Client: A histidine on a strand, with aromatic and aliphatic side chains nearby, marks this site on a phosphotransferase system mannitol/fructose-specific IIA domain (Ntr-type).

The target sequence is: MKLASLLTVEQVMLDMKSEEHWPAIVELVEHLDKEGLLAPENKEDVLAALQVREDQISTGIGSGVAIPHAFSDKLEHVVAMFGRSKDGIDFEALDNAPVNFVLLFVVPKKDYHMHLQTLAAIAKMFNNCEVRQQLAEAETRRDILEILGSRPSRIHSER

The starting minibinder, 63 residues long, is: WEEMSAEELLEAIREARENEESPDSIFDLALRFLVNLMRESDSGHGSEENEELLEEFEELISN

In silico complex, binder last:
Amino acid sequence: MKLASLLTVEQVMLDMKSEEHWPAIVELVEHLDKEGLLAPENKEDVLAALQVREDQISTGIGSGVAIPHAFSDKLEHVVAMFGRSKDGIDFEALDNAPVNFVLLFVVPKKDYHMHLQTLAAIAKMFNNCEVRQQLAEAETRRDILEILGSRPSRIHSER
Amino acid sequence: WEEMSAEELLEAIREARENEESPDSIFDLALRFLVNLMRESDSGHGSEENEELLEEFEELISN
């Protein structure tokens, strides 16, 4: 599954304001709610699941990336959100580095295999420093989606 | 966090999937693998080795 296929421009936040991991997760969920991308009856369950999960093990995976996530029995499809913070967020990552990119996912339990594939794609993409630089320099939400949907090391990245 | 190598984590993921462990358990192992891999990338060690490990992970979760 391609990461970009999970996102629309409404699911991209270029200028996250939070400085700590839980407020950052809340900021993204509130945005999804405001955009009508999260059923109101599921919002509290989603936040609770995300909190329980984040309290167990930090989802700051390194290189400025965090993947806060939870599984839910109430969702019929994956709900995703991308956020960028130029100032950095303290996700309590094991490398003690701030996080500049947050990819939030709430996944139906039946789809965990697809989400494992998504994790692999994220790691492969963000292990590429050129991709991280392009995302940091992107000016629009559409630019973010184009970067996430393009193949790294194609014509654009060679320059 | 136990200090498992990326290779040990991949084998643990393989065994967890074969034993049909919970999605939460398998996902935790996958996150530990990714943390290990990304930490090594930040230290400047060979990214080519990390790419090989990522490919093994991708094969593992595809089967």

Consultant: Every structure here, and every gain, loss or tie, is a computational estimate, not a measurement. Each design is built on and compared with the best so far, the reference.

Client: The start has no reliable pose, so I26 and L34 in binder helix 2 have no known partners. Does I26V/L34W gain or lose affinity?

Consultant: Neither, by prediction. The pose stays uncertain, leaving no contacts to interpret, and the start remains the reference.

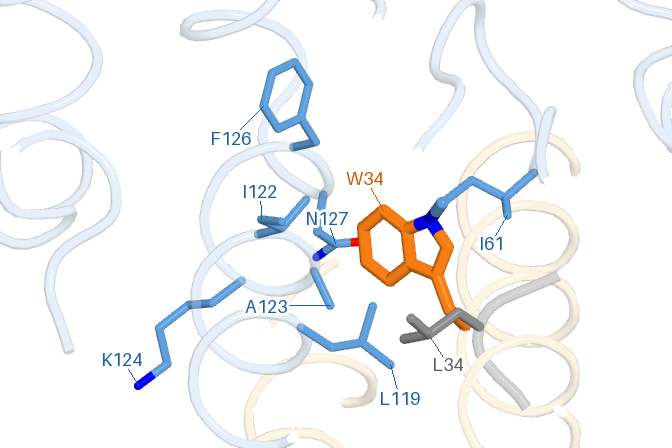
Binder mutation L34W near target L119, A123 and F126, with the old side chain gray, the new one orange and target residues blue. The close-ups each come from a single predicted structure, whose polar contacts are dashed; the discussion ignores those that don't recur across predictions.

Client: Is L34I alone, at that same unplaced position, likely to hurt binding?

Consultant: No, it is predicted to help, and it becomes the reference. A credible pose appears, with I34 against target L119 and A123. Isoleucine branches closer to the backbone than leucine, which may fit this nonpolar helix face better.

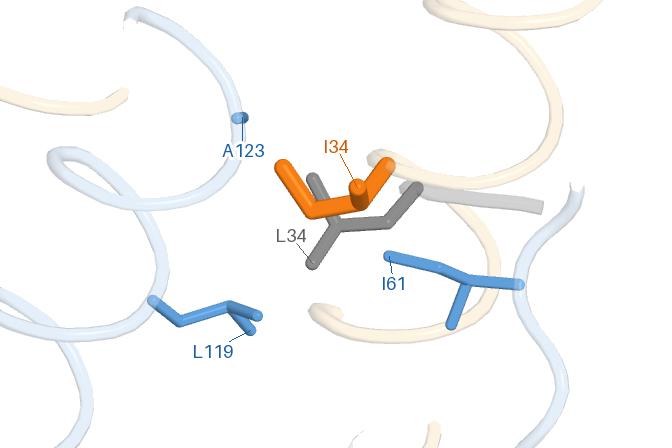
Binder mutation L34I with target I61, L119 and A123.

Client: Binder F27 in helix 2 touches target H69, F71, H115 and L119. In helix 3, F57 meets target A120, and binder I61 meets target L116 and Q117. Is F27N/F57G/I61V tighter or looser?

Consultant: Far looser in the prediction, with no dependable pose, so it is dropped. Removing both aromatic rings probably strips away much of the buried surface, though the blame cannot be divided.

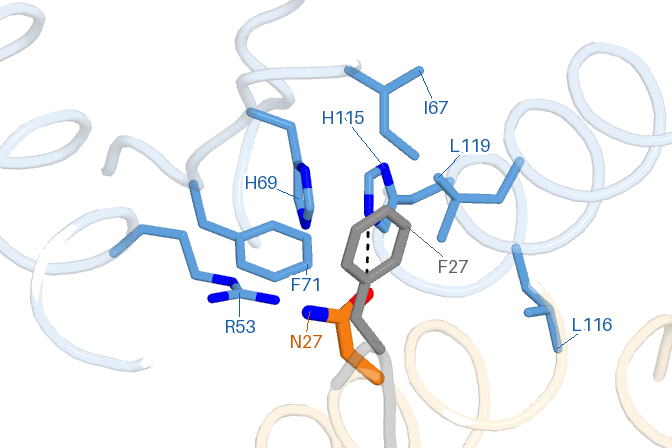
Binder mutation F27N with target H69, F71, H115 and L119.

Client: Summarise L37M/S41F/E58Q. In helix 2, L37 grazes target N127 and S41 hydrogen-bonds to it. E58 in helix 3 touches target A120 and forms a salt bridge with K124.

Consultant: Predicted binding is essentially unaltered, so the reference stands. M37 brushes target A123, F41 rests on N127, and Q58 keeps A120 without the salt bridge. Binder L31 also loses target I67. New packing may offset the lost interactions.

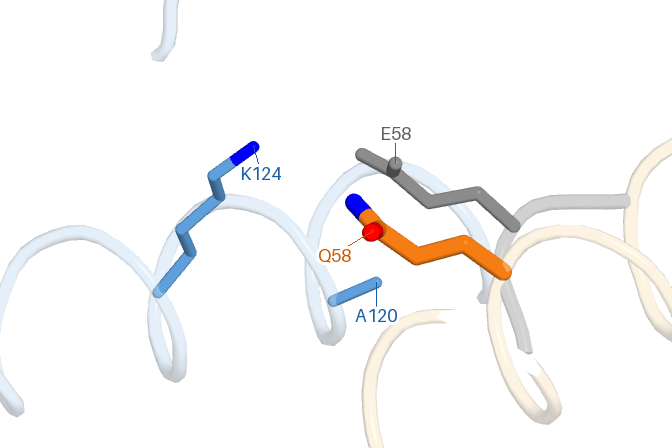
Binder mutation E58Q with target A120 and K124.

Client: V35 in helix 2 contacts target I61 and L94, and L54 in helix 3 contacts target A123 and K124. Does V35A/L54F gain or lose affinity?

Consultant: It gains predicted affinity, and both mutations carry forward. A35 retains only target I61, while F54 extends its reach to A120. Small target alanines plausibly leave room for a flat ring, but the two mutations are not separated.

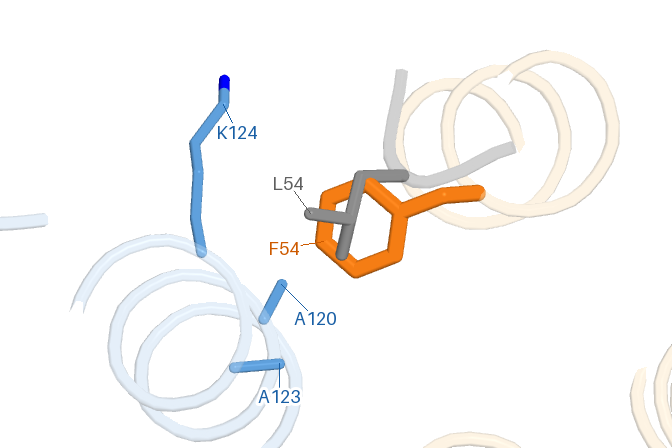
Binder mutation L54F with target A120, A123 and K124.

Client: Binder I61 in helix 3 lies against target L116 and Q117. Would I61E hurt?

Consultant: Yes, the prediction is weaker, and it is discarded. E61 keeps both partners and adds a hydrogen bond, involving backbone, with Q117. Binder D24 picks up target F71, but F54 loses A120. Placing a charge beside a leucine may cost more than the bond repays.

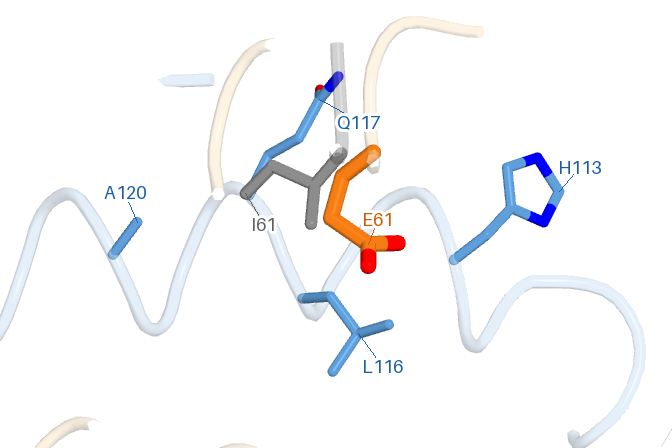
Binder mutation I61E with target H113, L116, Q117 and A120.

Client: Its neighbour S62 only skims target Q117. Is S62A tighter or looser?

Consultant: Neither; modelled affinity about matches the reference, which stays. Alanine skims Q117 too, suggesting that the hydroxyl contributes little.

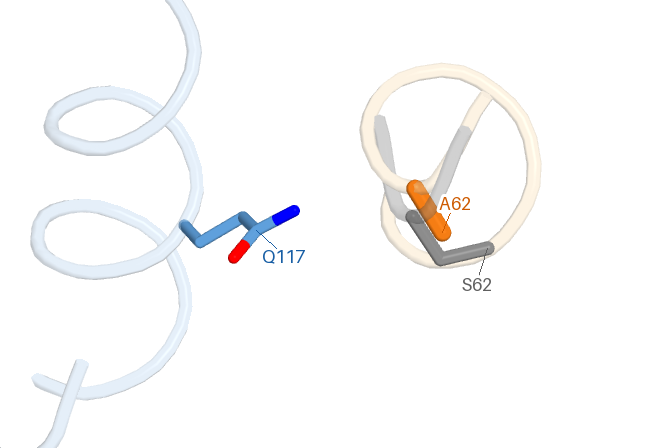
Binder mutation S62A with target Q117.

Client: L37 in helix 2 now has no persistent target contact. What is the consequence of L37Y?

Consultant: Enhanced binding is predicted, making this the reference. Y37 lies against target A123, K124 and N127 and hydrogen-bonds to the latter two. A long ring with a polar tip seems suited to this partly polar edge. Elsewhere, binder E51 replaces E58 as the partner of K124, D24 and F27 reach target F71 and Y112 respectively, and D42 no longer sits near the like-charged target D95.

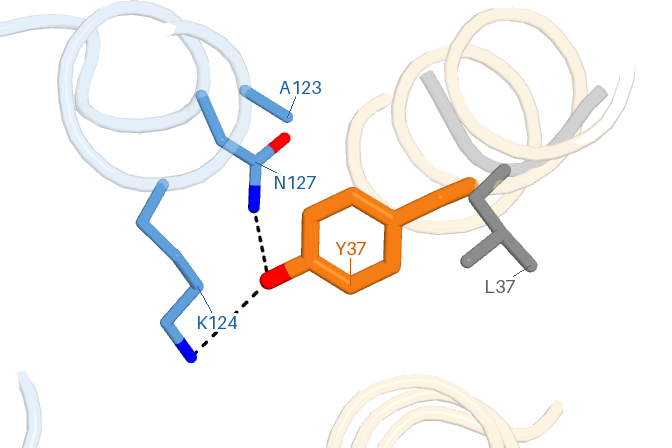
Binder mutation L37Y with target A123, K124 and N127.

Client: In helix 2, I26 touches target Y112 and L116, F27 touches H69, F71, Y112, H115, L116 and L119, and M38 touches target I61 and F126. Does I26V/F27W/M38L gain or lose?

Consultant: It gains in computed affinity, and all three are kept. V26 holds the same partners, and L38 trades target F126 for N127. W27 keeps the old ring's contacts, adds V107 and hydrogen-bonds to the Y112 backbone. The larger indole, with its NH donor, is an attractive explanation, although its effect is not isolated.

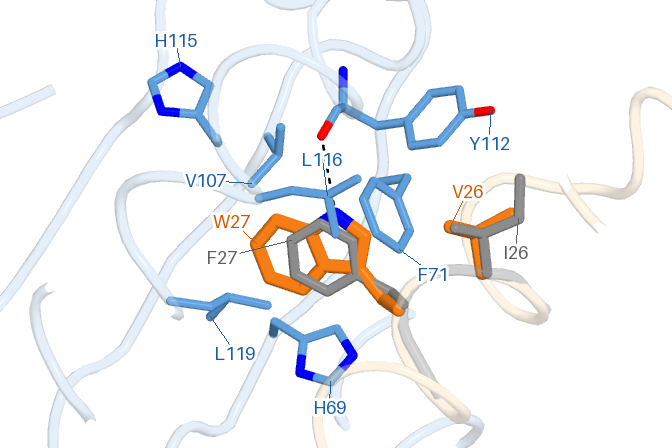
Binder mutations F27W and I26V with target H69, F71, V107, Y112, H115, L116 and L119.

Client: D24 in helix 2 leans on target F71, while loop residue G46 and S47 in helix 3 make no lasting contact. Is D24E/G46D/S47P likely to hurt?

Consultant: No, it should help according to the prediction, and it becomes the reference. E24 still meets F71 and the others remain off the target, so contacts do not explain it. Aspartate followed by proline might stabilise the start of helix 3.

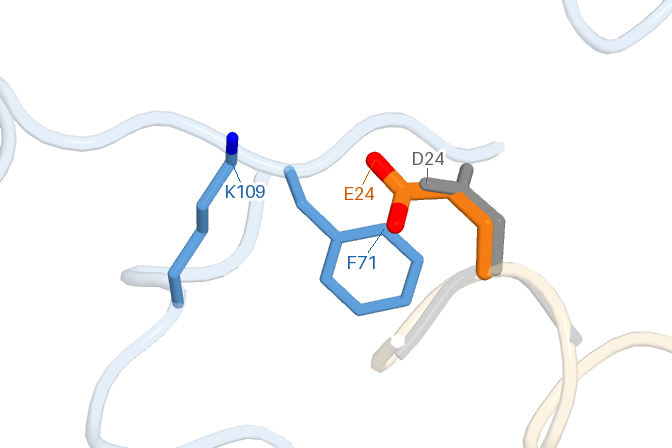
Binder mutation D24E with target F71 and K109.

Client: W27 occupies the pocket between target H69 and Y112, A30 in the same helix grazes L116 and L119, and S62 grazes Q117. Is W27Q/A30T/S62T tighter or looser?

Consultant: Looser, as modelled, so none is kept. Q27 hydrogen-bonds to target H69 but otherwise retains only F71 and L119, and binder L31 loses target I67. T30 settles against both leucines, while T62 stays marginal. The underfilled pocket is the likeliest cause.

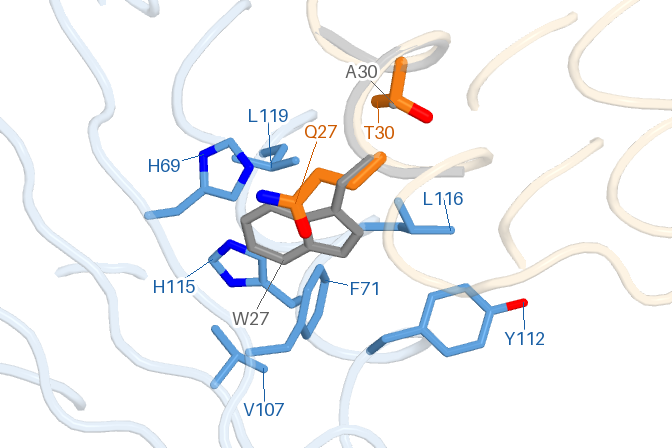
Binder mutations W27Q and A30T with target H69, F71, Y112, L116 and L119.

Client: P23 in helix 2 contacts target F71 and Y112, L38 contacts target I61, S63 and N127, and F54 covers A120, A123 and K124. Summarise P23D/L38V/F54Q.

Consultant: Predicted binding is greatly reduced, the pose becomes unreliable, and the reference stands. Two nonpolar contacts turn polar and another is shortened, which probably loosens several parts of the interface together.

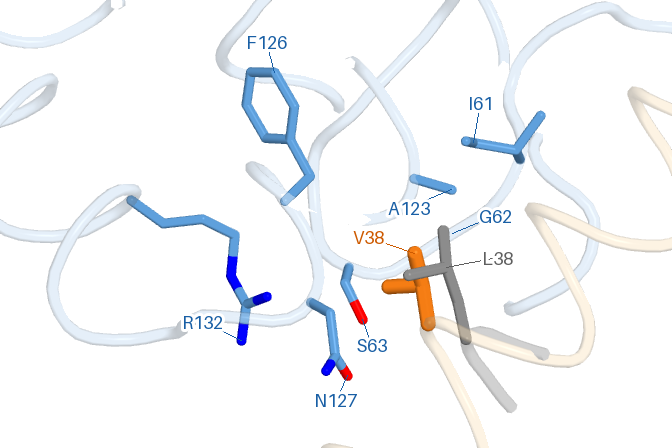
Binder mutation L38V with target I61, G62, S63 and N127.

Client: S41 in helix 2 hydrogen-bonds to target N127. Does S41Y gain or lose affinity?

Consultant: It loses predicted affinity and is set aside. Y41 rests on N127 without the bond. The earlier design containing S41F also lost that bond yet broke even, so the cost may depend on context, perhaps on Y37 now sharing this edge.

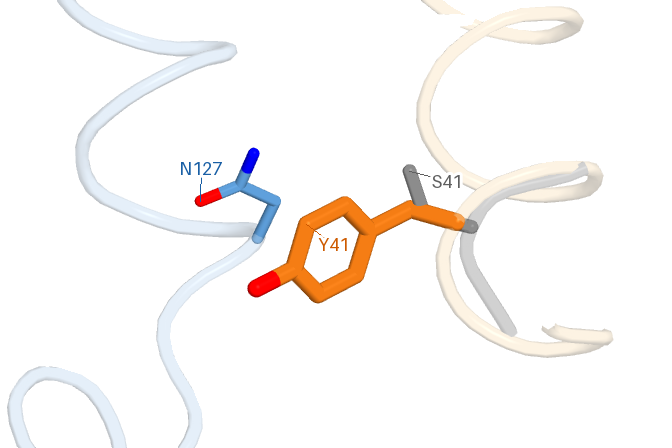
Binder mutation S41Y with target N127.

Client: Binder I61 still meets target L116 and Q117. Would I61A hurt the interaction?

Consultant: No, it is expected to stay about the same, and the reference keeps isoleucine. A61 touches both partners, though binder W27 loses L116. Alongside I61E, this suggests that size matters less here than avoiding a negative charge.

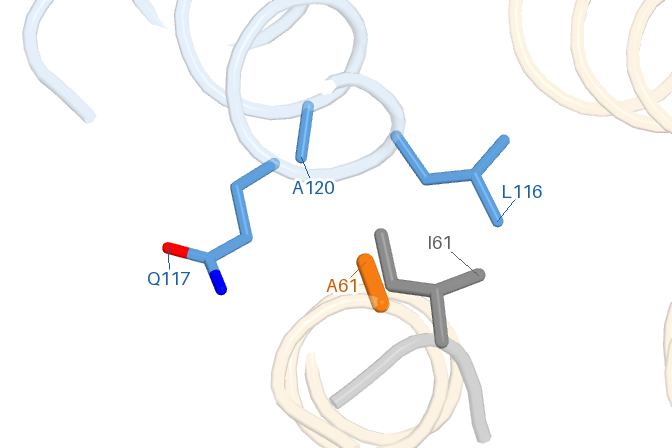
Binder mutation I61A with target L116, Q117 and A120.

Client: L31 in helix 2 contacts target I61, I67 and L119, and F57 in helix 3 covers A120. Is L31F/F57N tighter or looser?

Consultant: Much looser by prediction, so it is dropped. F31 gains target T59 and H69 but leaves L119, N57 makes no stable contact, and binder V26 loses L116. Both designs that remove the F57 ring fare badly, hinting that it matters, though each includes other mutations.

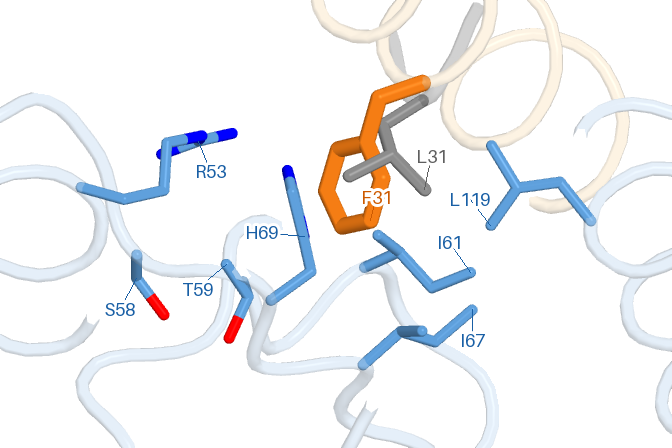
Binder mutation L31F with target T59, I61, I67, H69 and L119.

Client: Loop residue E3 and R17 in helix 1 have no consistent target contact, and A30 only brushes target L116 and L119. Summarise E3H/R17M/A30V.

Consultant: Binding is predicted to be enhanced, and this becomes the reference. H3 stays off the target, M17 reaches target H113, and V30 nestles against both leucines. Valine plausibly fills a nonpolar gap, but M17 may share the credit.

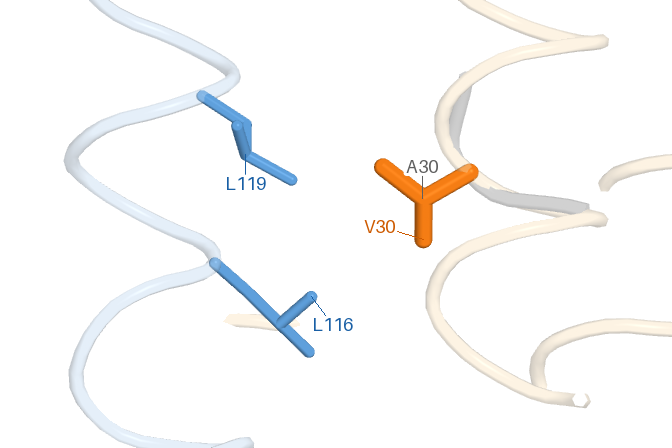
Binder mutation A30V with target L116 and L119.

Client: Which design is best overall?

Consultant: That one. It has a confidently modelled interface and far better predicted binding than the start.

Its sequence is: WEHMSAEELLEAIREAMENEESPESVWDLVLRFIANYLRESDSGHDPEENEELFEEFEELISN

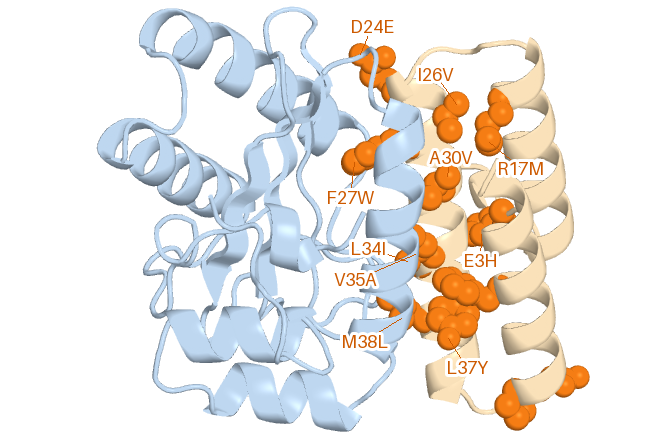
The whole final complex, with the target pale blue, the binder pale orange and side chains that differ from the start as orange spheres.

Client: What does this target want from a binder?

Consultant: The predictions favor a nonpolar core supplied by helix 2. Binder position 27 suits a large aromatic, with tryptophan filling the pocket around target H69, F71, Y112 and H115 and bonding to the Y112 backbone. Aliphatic V26, V30, L31, I34 and L38 cover target L116, L119, A123 and the loop around target I61, with isoleucine preferred to leucine at 34. From helix 3, F54 and F57 lay rings over the target's alanines.

At the rim, the models favor tyrosine at binder 37 and serine at 41, both hydrogen-bonding to target N127, while binder D28 and E51 pair with target R53 and K124. Binder 61 and 62 tolerate alanine. The predictions disfavor glutamate at binder 61, tyrosine at 41, and small or polar replacements for the rings at 27, 54 and 57, although that last lesson rests on designs with several mutations.